# Fitting a minibinder to a nucleotidyl transferase domain

The surface this binder covers combines a helical face with a neighbouring strand, mixing hydrophobic and charged side chains. It belongs to a polymerase nucleotidyl transferase domain-containing protein from Eggerthellaceae.

Target sequence: MKGVLPFGQLEAELRRLVRKYHARDAYVFGSYARGDAEADSDLDVLIEGGSSFAPTDIFAIAEELHLAFGKRVDVYELEKLDRGTAFYREVMKDRVLVA

Starting minibinder, 79 residues: MKKYKFPPVTDENFDELFYEVYEVAYSFVKGDGKFEGIDIPGLKDDIIENLEKLKKHKKASKEERKKIEAMIAVTRRSQ

Modelled complex:
Amino acid sequence: MKGVLPFGQLEAELRRLVRKYHARDAYVFGSYARGDAEADSDLDVLIEGGSSFAPTDIFAIAEELHLAFGKRVDVYELEKLDRGTAFYREVMKDRVLVA
Amino acid sequence: MKKYKFPPVTDENFDELFYEVYEVAYSFVKGDGKFEGIDIPGLKDDIIENLEKLKKHKKASKEERKKIEAMIAVTRRSQ
């Protein structure tokens, strides 16, 4: 899968992974959330895990997304973000709920 | 520079060591080659080496081995 990912395909895969790994919600942020993604843009994903989520599964989600889409995927867990950083503020400002 | 040292894996520490290696790997992948803000030379290779040891340990379940393989793959592609 090359080029800019269609949002429907992204939504479908994130929904599948949220259910599979018992996460609460999945968001995109960065270029995909802003609508300015290009063919070589990374996919930035934020997982809100919740009480049923095993944090070690973040890597499994990242790997499955990479294999599904053939893109570099950065997957973050909401609870591990440092709330006092500019990065946290930008992520929270940009994020779009997808699943 | 400092070198991060993981304890040797044992039957008794397997679960705790797995989580420790996971935490260090997560920080490394998200922290531009740093663990808790500290640049540690050779950390990528140390993480992968210890993930391989955990994967081959007798306490690693089939499911845990799959998680560890994903961690190795993601860590290897980092930076």

All structures and binding changes here are computed predictions, not measurements. Each variant carries substitutions in the binder and is compared with the reference, the best design so far.

## Proline 7 to glutamate, lysine 30 to arginine, glycine 33 to lysine, serine 61 to tyrosine

Problem: What do three loop substitutions and an arginine in helix 1 do?

Solution: Together they are predicted to be harmless but no better, so the reference stays. Like lysine, Arg30 hydrogen-bonds to the target's Val75 backbone and rests against Tyr76. It adds a salt bridge to target Asp74, while the loop positions make no lasting contact.

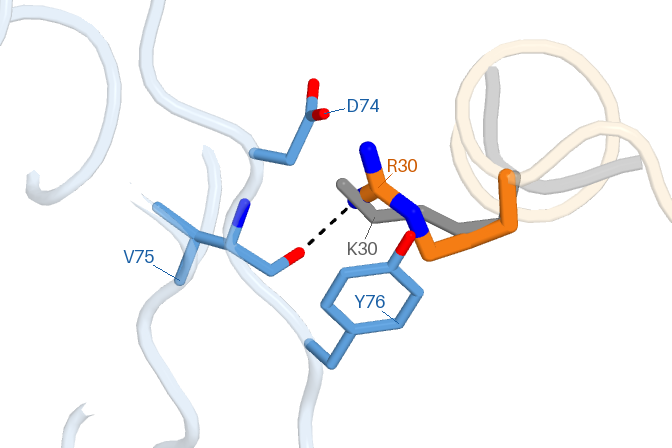
Lysine 30 (gray) to arginine (orange), with target Asp74, Val75 and Tyr76 in blue. The close-ups each come from a single predicted structure, whose polar contacts are dashed; the text goes by what most predictions agree on, which may be fewer bonds.

## Arginine 77 to tyrosine

Problem: Can an aromatic ring replace this charge in helix 3?

Solution: The substitution is expected to hurt. Tyrosine still leans on target His66 but cannot form arginine's salt bridge with Glu63, which probably explains the cost.

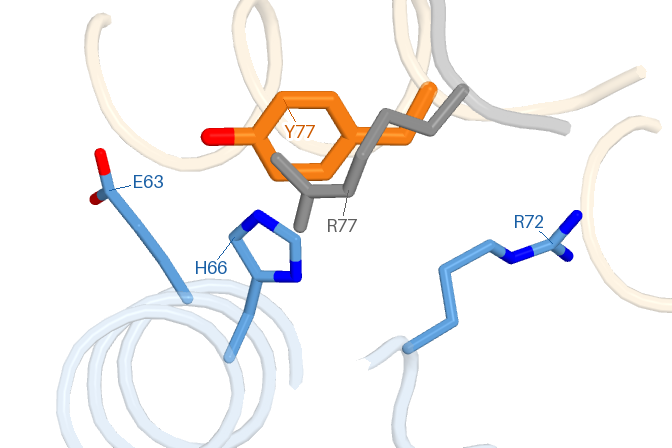
Arginine 77 to tyrosine, beside target Glu63, His66 and Arg72.

## Valine 29 to threonine

Problem: What happens when a hydroxyl replaces a methyl in helix 1?

Solution: This is expected to enhance affinity, and the variant becomes the reference. Either residue only grazes target Phe59, so the contacts do not explain the gain.

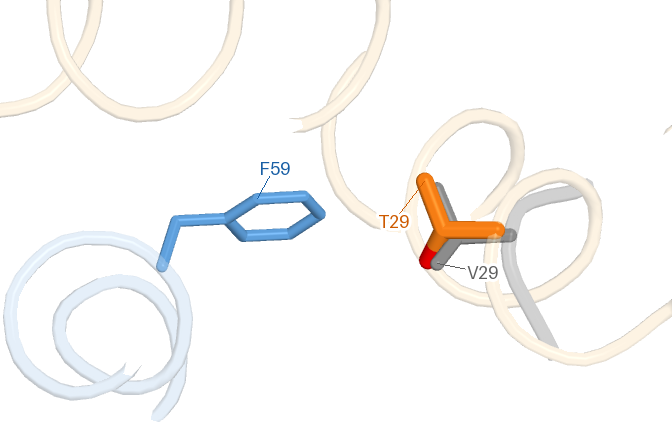
Valine 29 to threonine, near target Phe59.

## Tyrosine 22 to histidine, glutamate 23 to methionine, alanine 25 to phenylalanine, methionine 71 to phenylalanine

Problem: How does reshaping helices 1 and 3 together fare?

Solution: It is predicted to be very harmful, leaving no reliable binding pose. In the reference, binder Tyr22, Ala25 and Met71 surround target Phe59, and binder Glu23 pairs with target Lys80. Crowding and a lost charge are plausible causes, but neither is isolated.

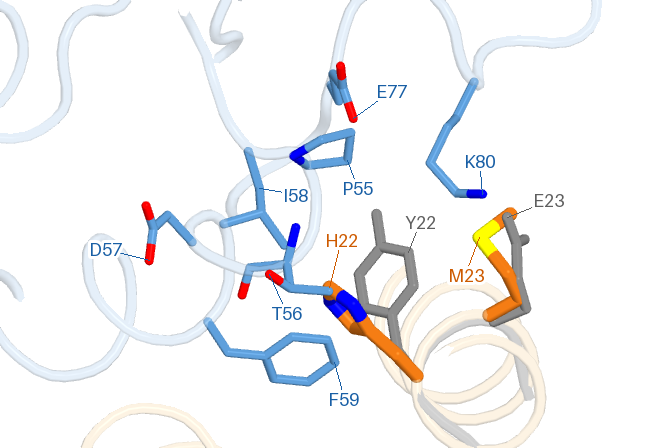
Tyrosine 22 to histidine and glutamate 23 to methionine, overlaid on the reference pose near target Pro55, Phe59 and Lys80.

## Arginine 77 to lysine

Problem: Is one positive side chain as good as another here?

Solution: Lysine is expected to reduce affinity sharply. Arginine pairs with target Glu63, lies against His66 and makes a backbone hydrogen bond with Arg72, whereas the variant cannot be placed with confidence. Arginine's reach and flat guanidinium group may matter beyond its charge.

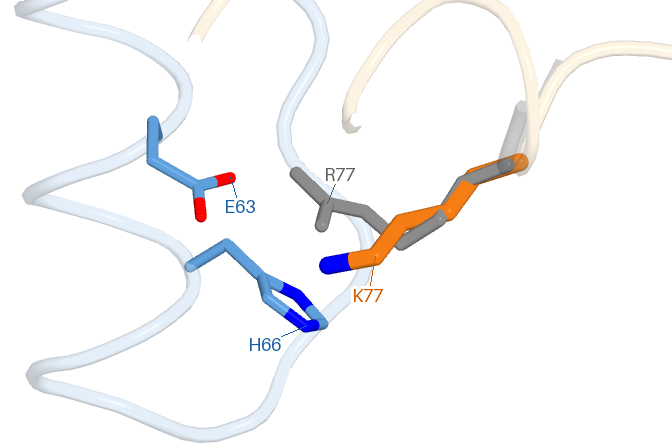
Arginine 77 to lysine, overlaid on the reference pose beside target Glu63 and His66.

## Lysine 59 to alanine

Problem: Does trimming this binder loop residue matter?

Solution: The trim is predicted to be harmless, and the reference is unchanged. Neither side chain steadily touches the target.

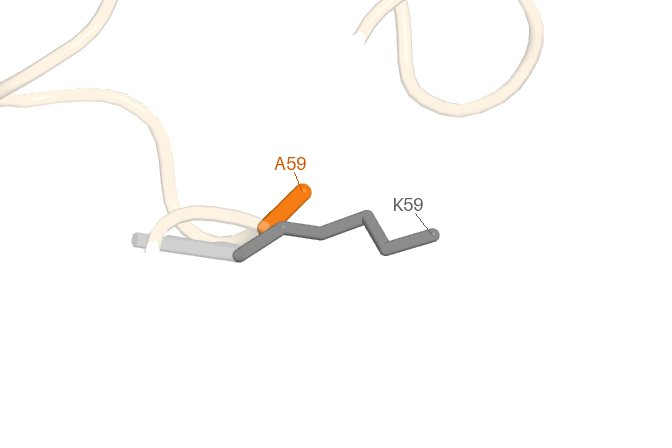
Binder lysine 59 to alanine, with no target residue close enough to draw.

## Lysine 67 to glutamine

Problem: Can a neutral amide serve at this position in helix 3?

Solution: Glutamine is predicted to be harmful. Lysine hydrogen-bonds to target Thr56 and forms a salt bridge with Asp57. Glutamine offers only a hydrogen bond to that aspartate, suggesting that charge matters. Binder Ala25 and Val74 also lose their packing against target Phe59 and Glu63, respectively.

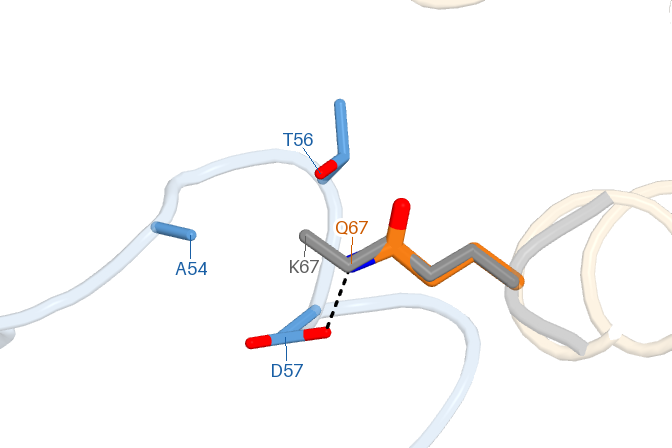
Lysine 67 to glutamine, with target Ala54, Thr56 and Asp57.

## Alanine 25 to serine, tyrosine 26 to phenylalanine, lysine 30 to arginine, arginine 77 to glutamine

Problem: What follows from three conservative substitutions in helix 1 and an amide in helix 3?

Solution: The set is expected to hurt badly, and no dependable pose emerges. It removes the Tyr26 hydroxyl that bonds to the target's Glu77 backbone, along with the Arg77 charge facing target Glu63. Either loss could contribute.

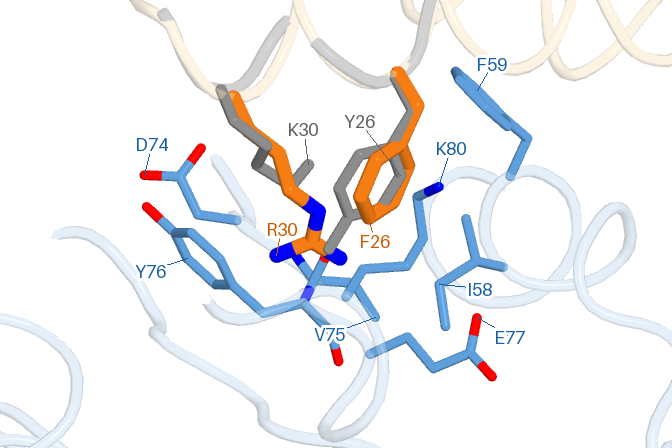
Tyrosine 26 to phenylalanine and lysine 30 to arginine, overlaid on the reference pose near target Phe59, Val75 and Glu77.

## Phenylalanine 14 to leucine, tyrosine 19 to glutamate, threonine 29 to valine, glutamate 49 to lysine

Problem: Do these peripheral positions in helices 1 and 2 influence binding?

Solution: The combination is expected to reduce affinity. Position 19 loses its faint touch on target Thr56. Elsewhere, binder Tyr26 leaves target Ile58, binder Met71 leaves target Thr56, and binder Ala70 trades target Phe59 for Ala60. Undoing the earlier threonine substitution probably accounts for some of the decline.

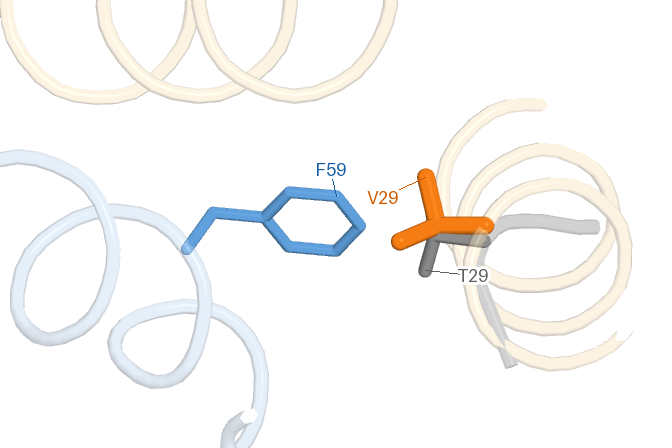
Threonine 29 to valine, near target Phe59.

## Glutamate 23 to isoleucine, tyrosine 26 to asparagine, lysine 67 to glycine, alanine 73 to isoleucine

Problem: What if helices 1 and 3 each take an isoleucine and a smaller residue?

Solution: This is predicted to be strongly harmful. The salt bridges to target Lys80 and Asp57 vanish, and Asn26 keeps only tyrosine's contact with target Phe59. New packing of Ile73 against target Glu63 and a hydrogen bond from Arg77 to target His66 apparently cannot compensate.

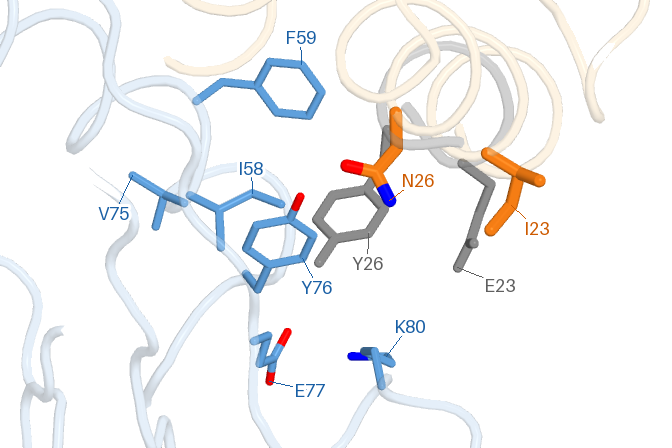
Tyrosine 26 to asparagine and glutamate 23 to isoleucine, with target Ile58, Phe59, Glu77 and Lys80.

## Tyrosine 26 to phenylalanine

Problem: What does removing just this hydroxyl from helix 1 do?

Solution: Its removal is expected to reduce affinity greatly. The ring still sits against target Ile58, Phe59 and Lys80, but the hydrogen bond to the Glu77 backbone is gone. Binder Lys30 also loses its bond to target Val75, so the hydroxyl seems to anchor the helix along the target's strand.

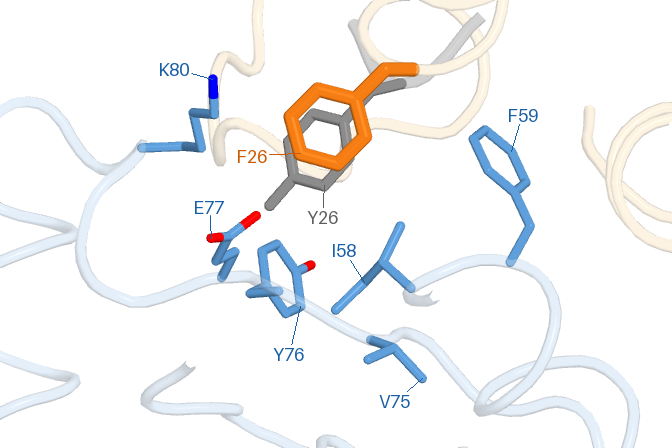
Tyrosine 26 to phenylalanine, among target Ile58, Phe59, Glu77 and Lys80.

## Tyrosine 22 to tryptophan, glutamate 23 to asparagine, lysine 30 to arginine, lysine 67 to asparagine

Problem: How do a larger ring, an arginine and two amides suit helices 1 and 3?

Solution: They are expected to hurt severely. Salt bridges to target Lys80 and Asp57 become ordinary hydrogen bonds. Trp22 reaches target Lys80 but drops the bond to Pro55, Arg30 adds packing against target Val75, and binder Met71 and Val74 lose contacts. Weaker charge pairing is one possible cause.

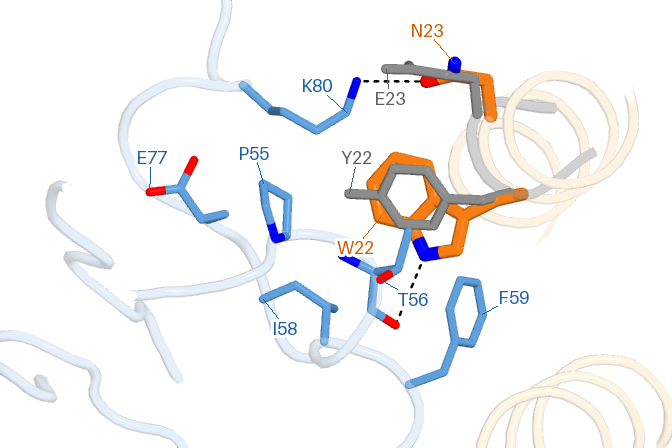
Tyrosine 22 to tryptophan and glutamate 23 to asparagine, near target Pro55, Phe59 and Lys80.

## Glutamate 16 to aspartate, tyrosine 22 to phenylalanine, glycine 42 to alanine, aspartate 46 to glutamate

Problem: What do four conservative substitutions in helices 1 and 2 add up to?

Solution: They are predicted to be helpful, and all four enter the reference. Phe22 gives up the hydrogen bond to the target's Pro55 backbone, keeps packing against Pro55, Thr56 and Phe59, and adds Lys80. The other positions have no persistent target contact. Ala42 and Glu46 might stabilize helix 2, but no single substitution can be credited.

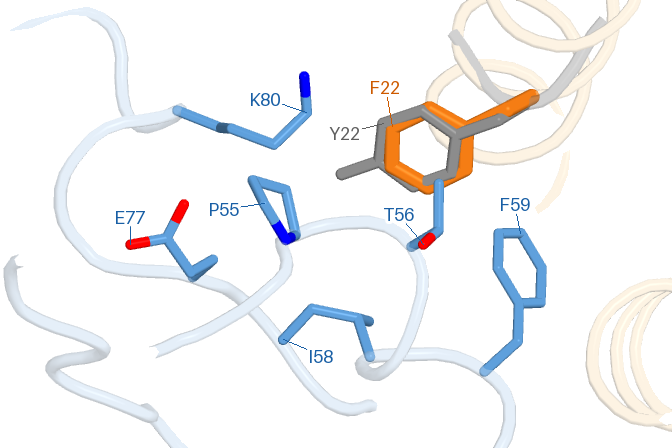
Tyrosine 22 to phenylalanine, with target Pro55, Thr56, Phe59 and Lys80.

## Arginine 77 to serine

Problem: Will a small polar residue do in this part of helix 3?

Solution: Serine is predicted to be very harmful, and the binder's placement becomes uncertain. It is uncharged and probably too short to replace arginine's contacts with target Glu63 and His66.

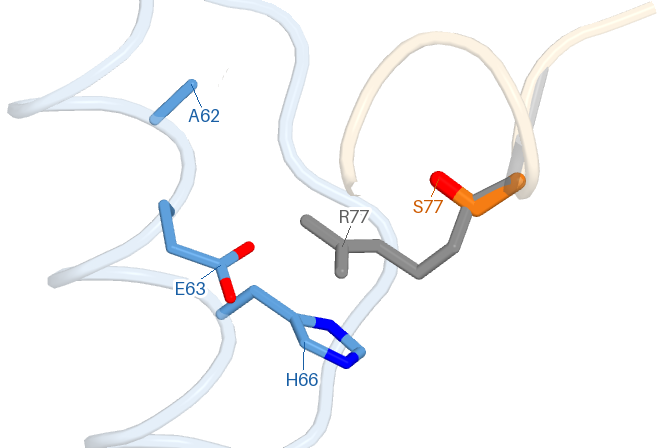
Arginine 77 to serine, overlaid on the reference pose near target Ala62, Glu63 and His66.

## Phenylalanine 22 to glutamate

Problem: Can a carboxylate take this ring's place in helix 1?

Solution: The exchange is expected to reduce affinity steeply. Glutamate gains hydrogen bonds to target Thr56 but loses contact with Phe59 and Lys80. Covering this largely nonpolar patch appears to be worth more than the added bonds.

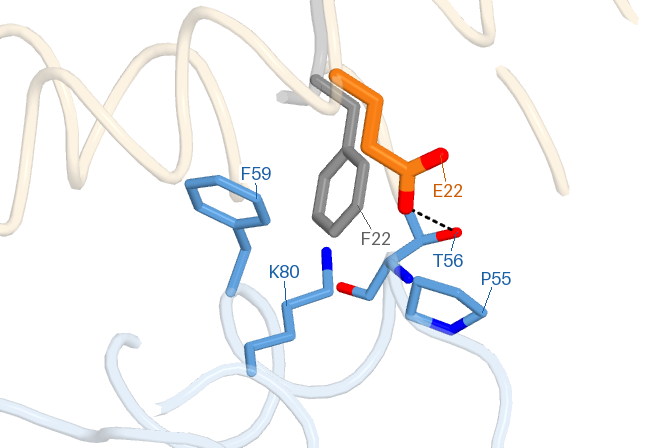
Phenylalanine 22 to glutamate, beside target Pro55, Thr56, Phe59 and Lys80.

## Phenylalanine 22 to tyrosine

Problem: What does restoring the hydroxyl at position 22 change?

Solution: It is predicted to be harmless, with no gain, so Phe22 stays. Tyrosine recovers the bond to the target's Pro55 backbone and loses contact with Lys80. The tie suggests that the earlier four-substitution gain owes more to its other changes.

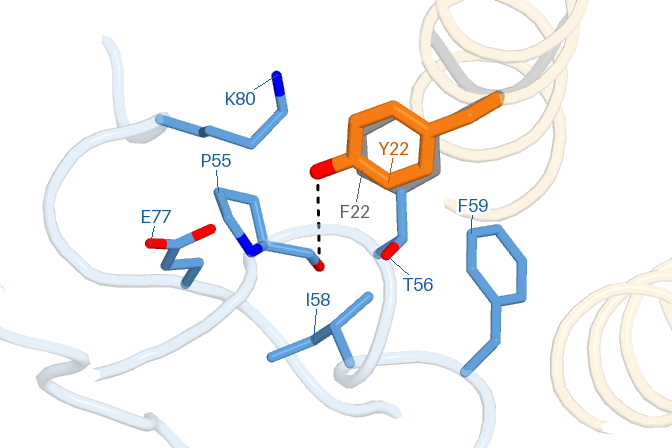
Phenylalanine 22 to tyrosine, with target Pro55, Thr56, Phe59 and Lys80.

## What this target wants from a binder

The best design carries valine 29 to threonine, glutamate 16 to aspartate, tyrosine 22 to phenylalanine, glycine 42 to alanine and aspartate 46 to glutamate. Its interface is confidently modelled, and together these substitutions are expected to enhance affinity greatly over the start.

Best design: MKKYKFPPVTDENFDDLFYEVFEVAYSFTKGDGKFEGIDIPALKDEIIENLEKLKKHKKASKEERKKIEAMIAVTRRSQ

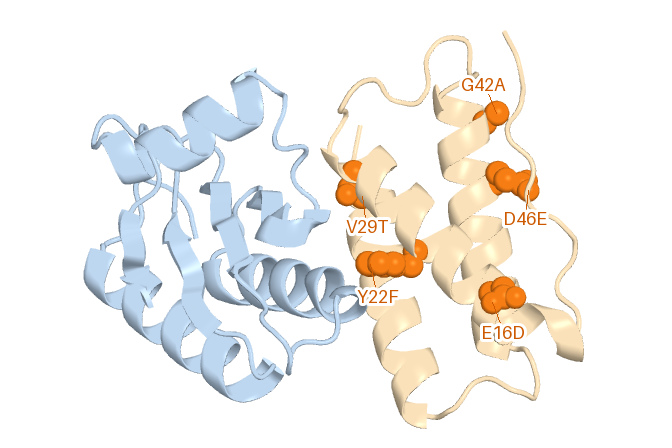
The final complex, with the target pale blue, the binder pale orange and substituted side chains as orange spheres.

The predictions favor a hydrophobic cluster around target Phe59, supplied by binder Phe22, Tyr26, Ala70, Met71 and Val74. Position 22 accepts phenylalanine or tyrosine, whereas position 26 favors tyrosine, whose hydroxyl reaches the target's backbone. Binder Lys30 bonds to the same strand, and arginine appears tolerable there.

Around this cluster, they favor complementary charges: binder Glu23 with target Lys80, binder Lys67 with target Asp57, and binder Arg77 with target Glu63, although Glu23 is never changed alone. Threonine is preferred to valine at binder position 29, for reasons the contacts leave open.

They argue against putting glutamate at position 22, removing the Tyr26 hydroxyl, neutralizing Lys67, or replacing Arg77, even with lysine.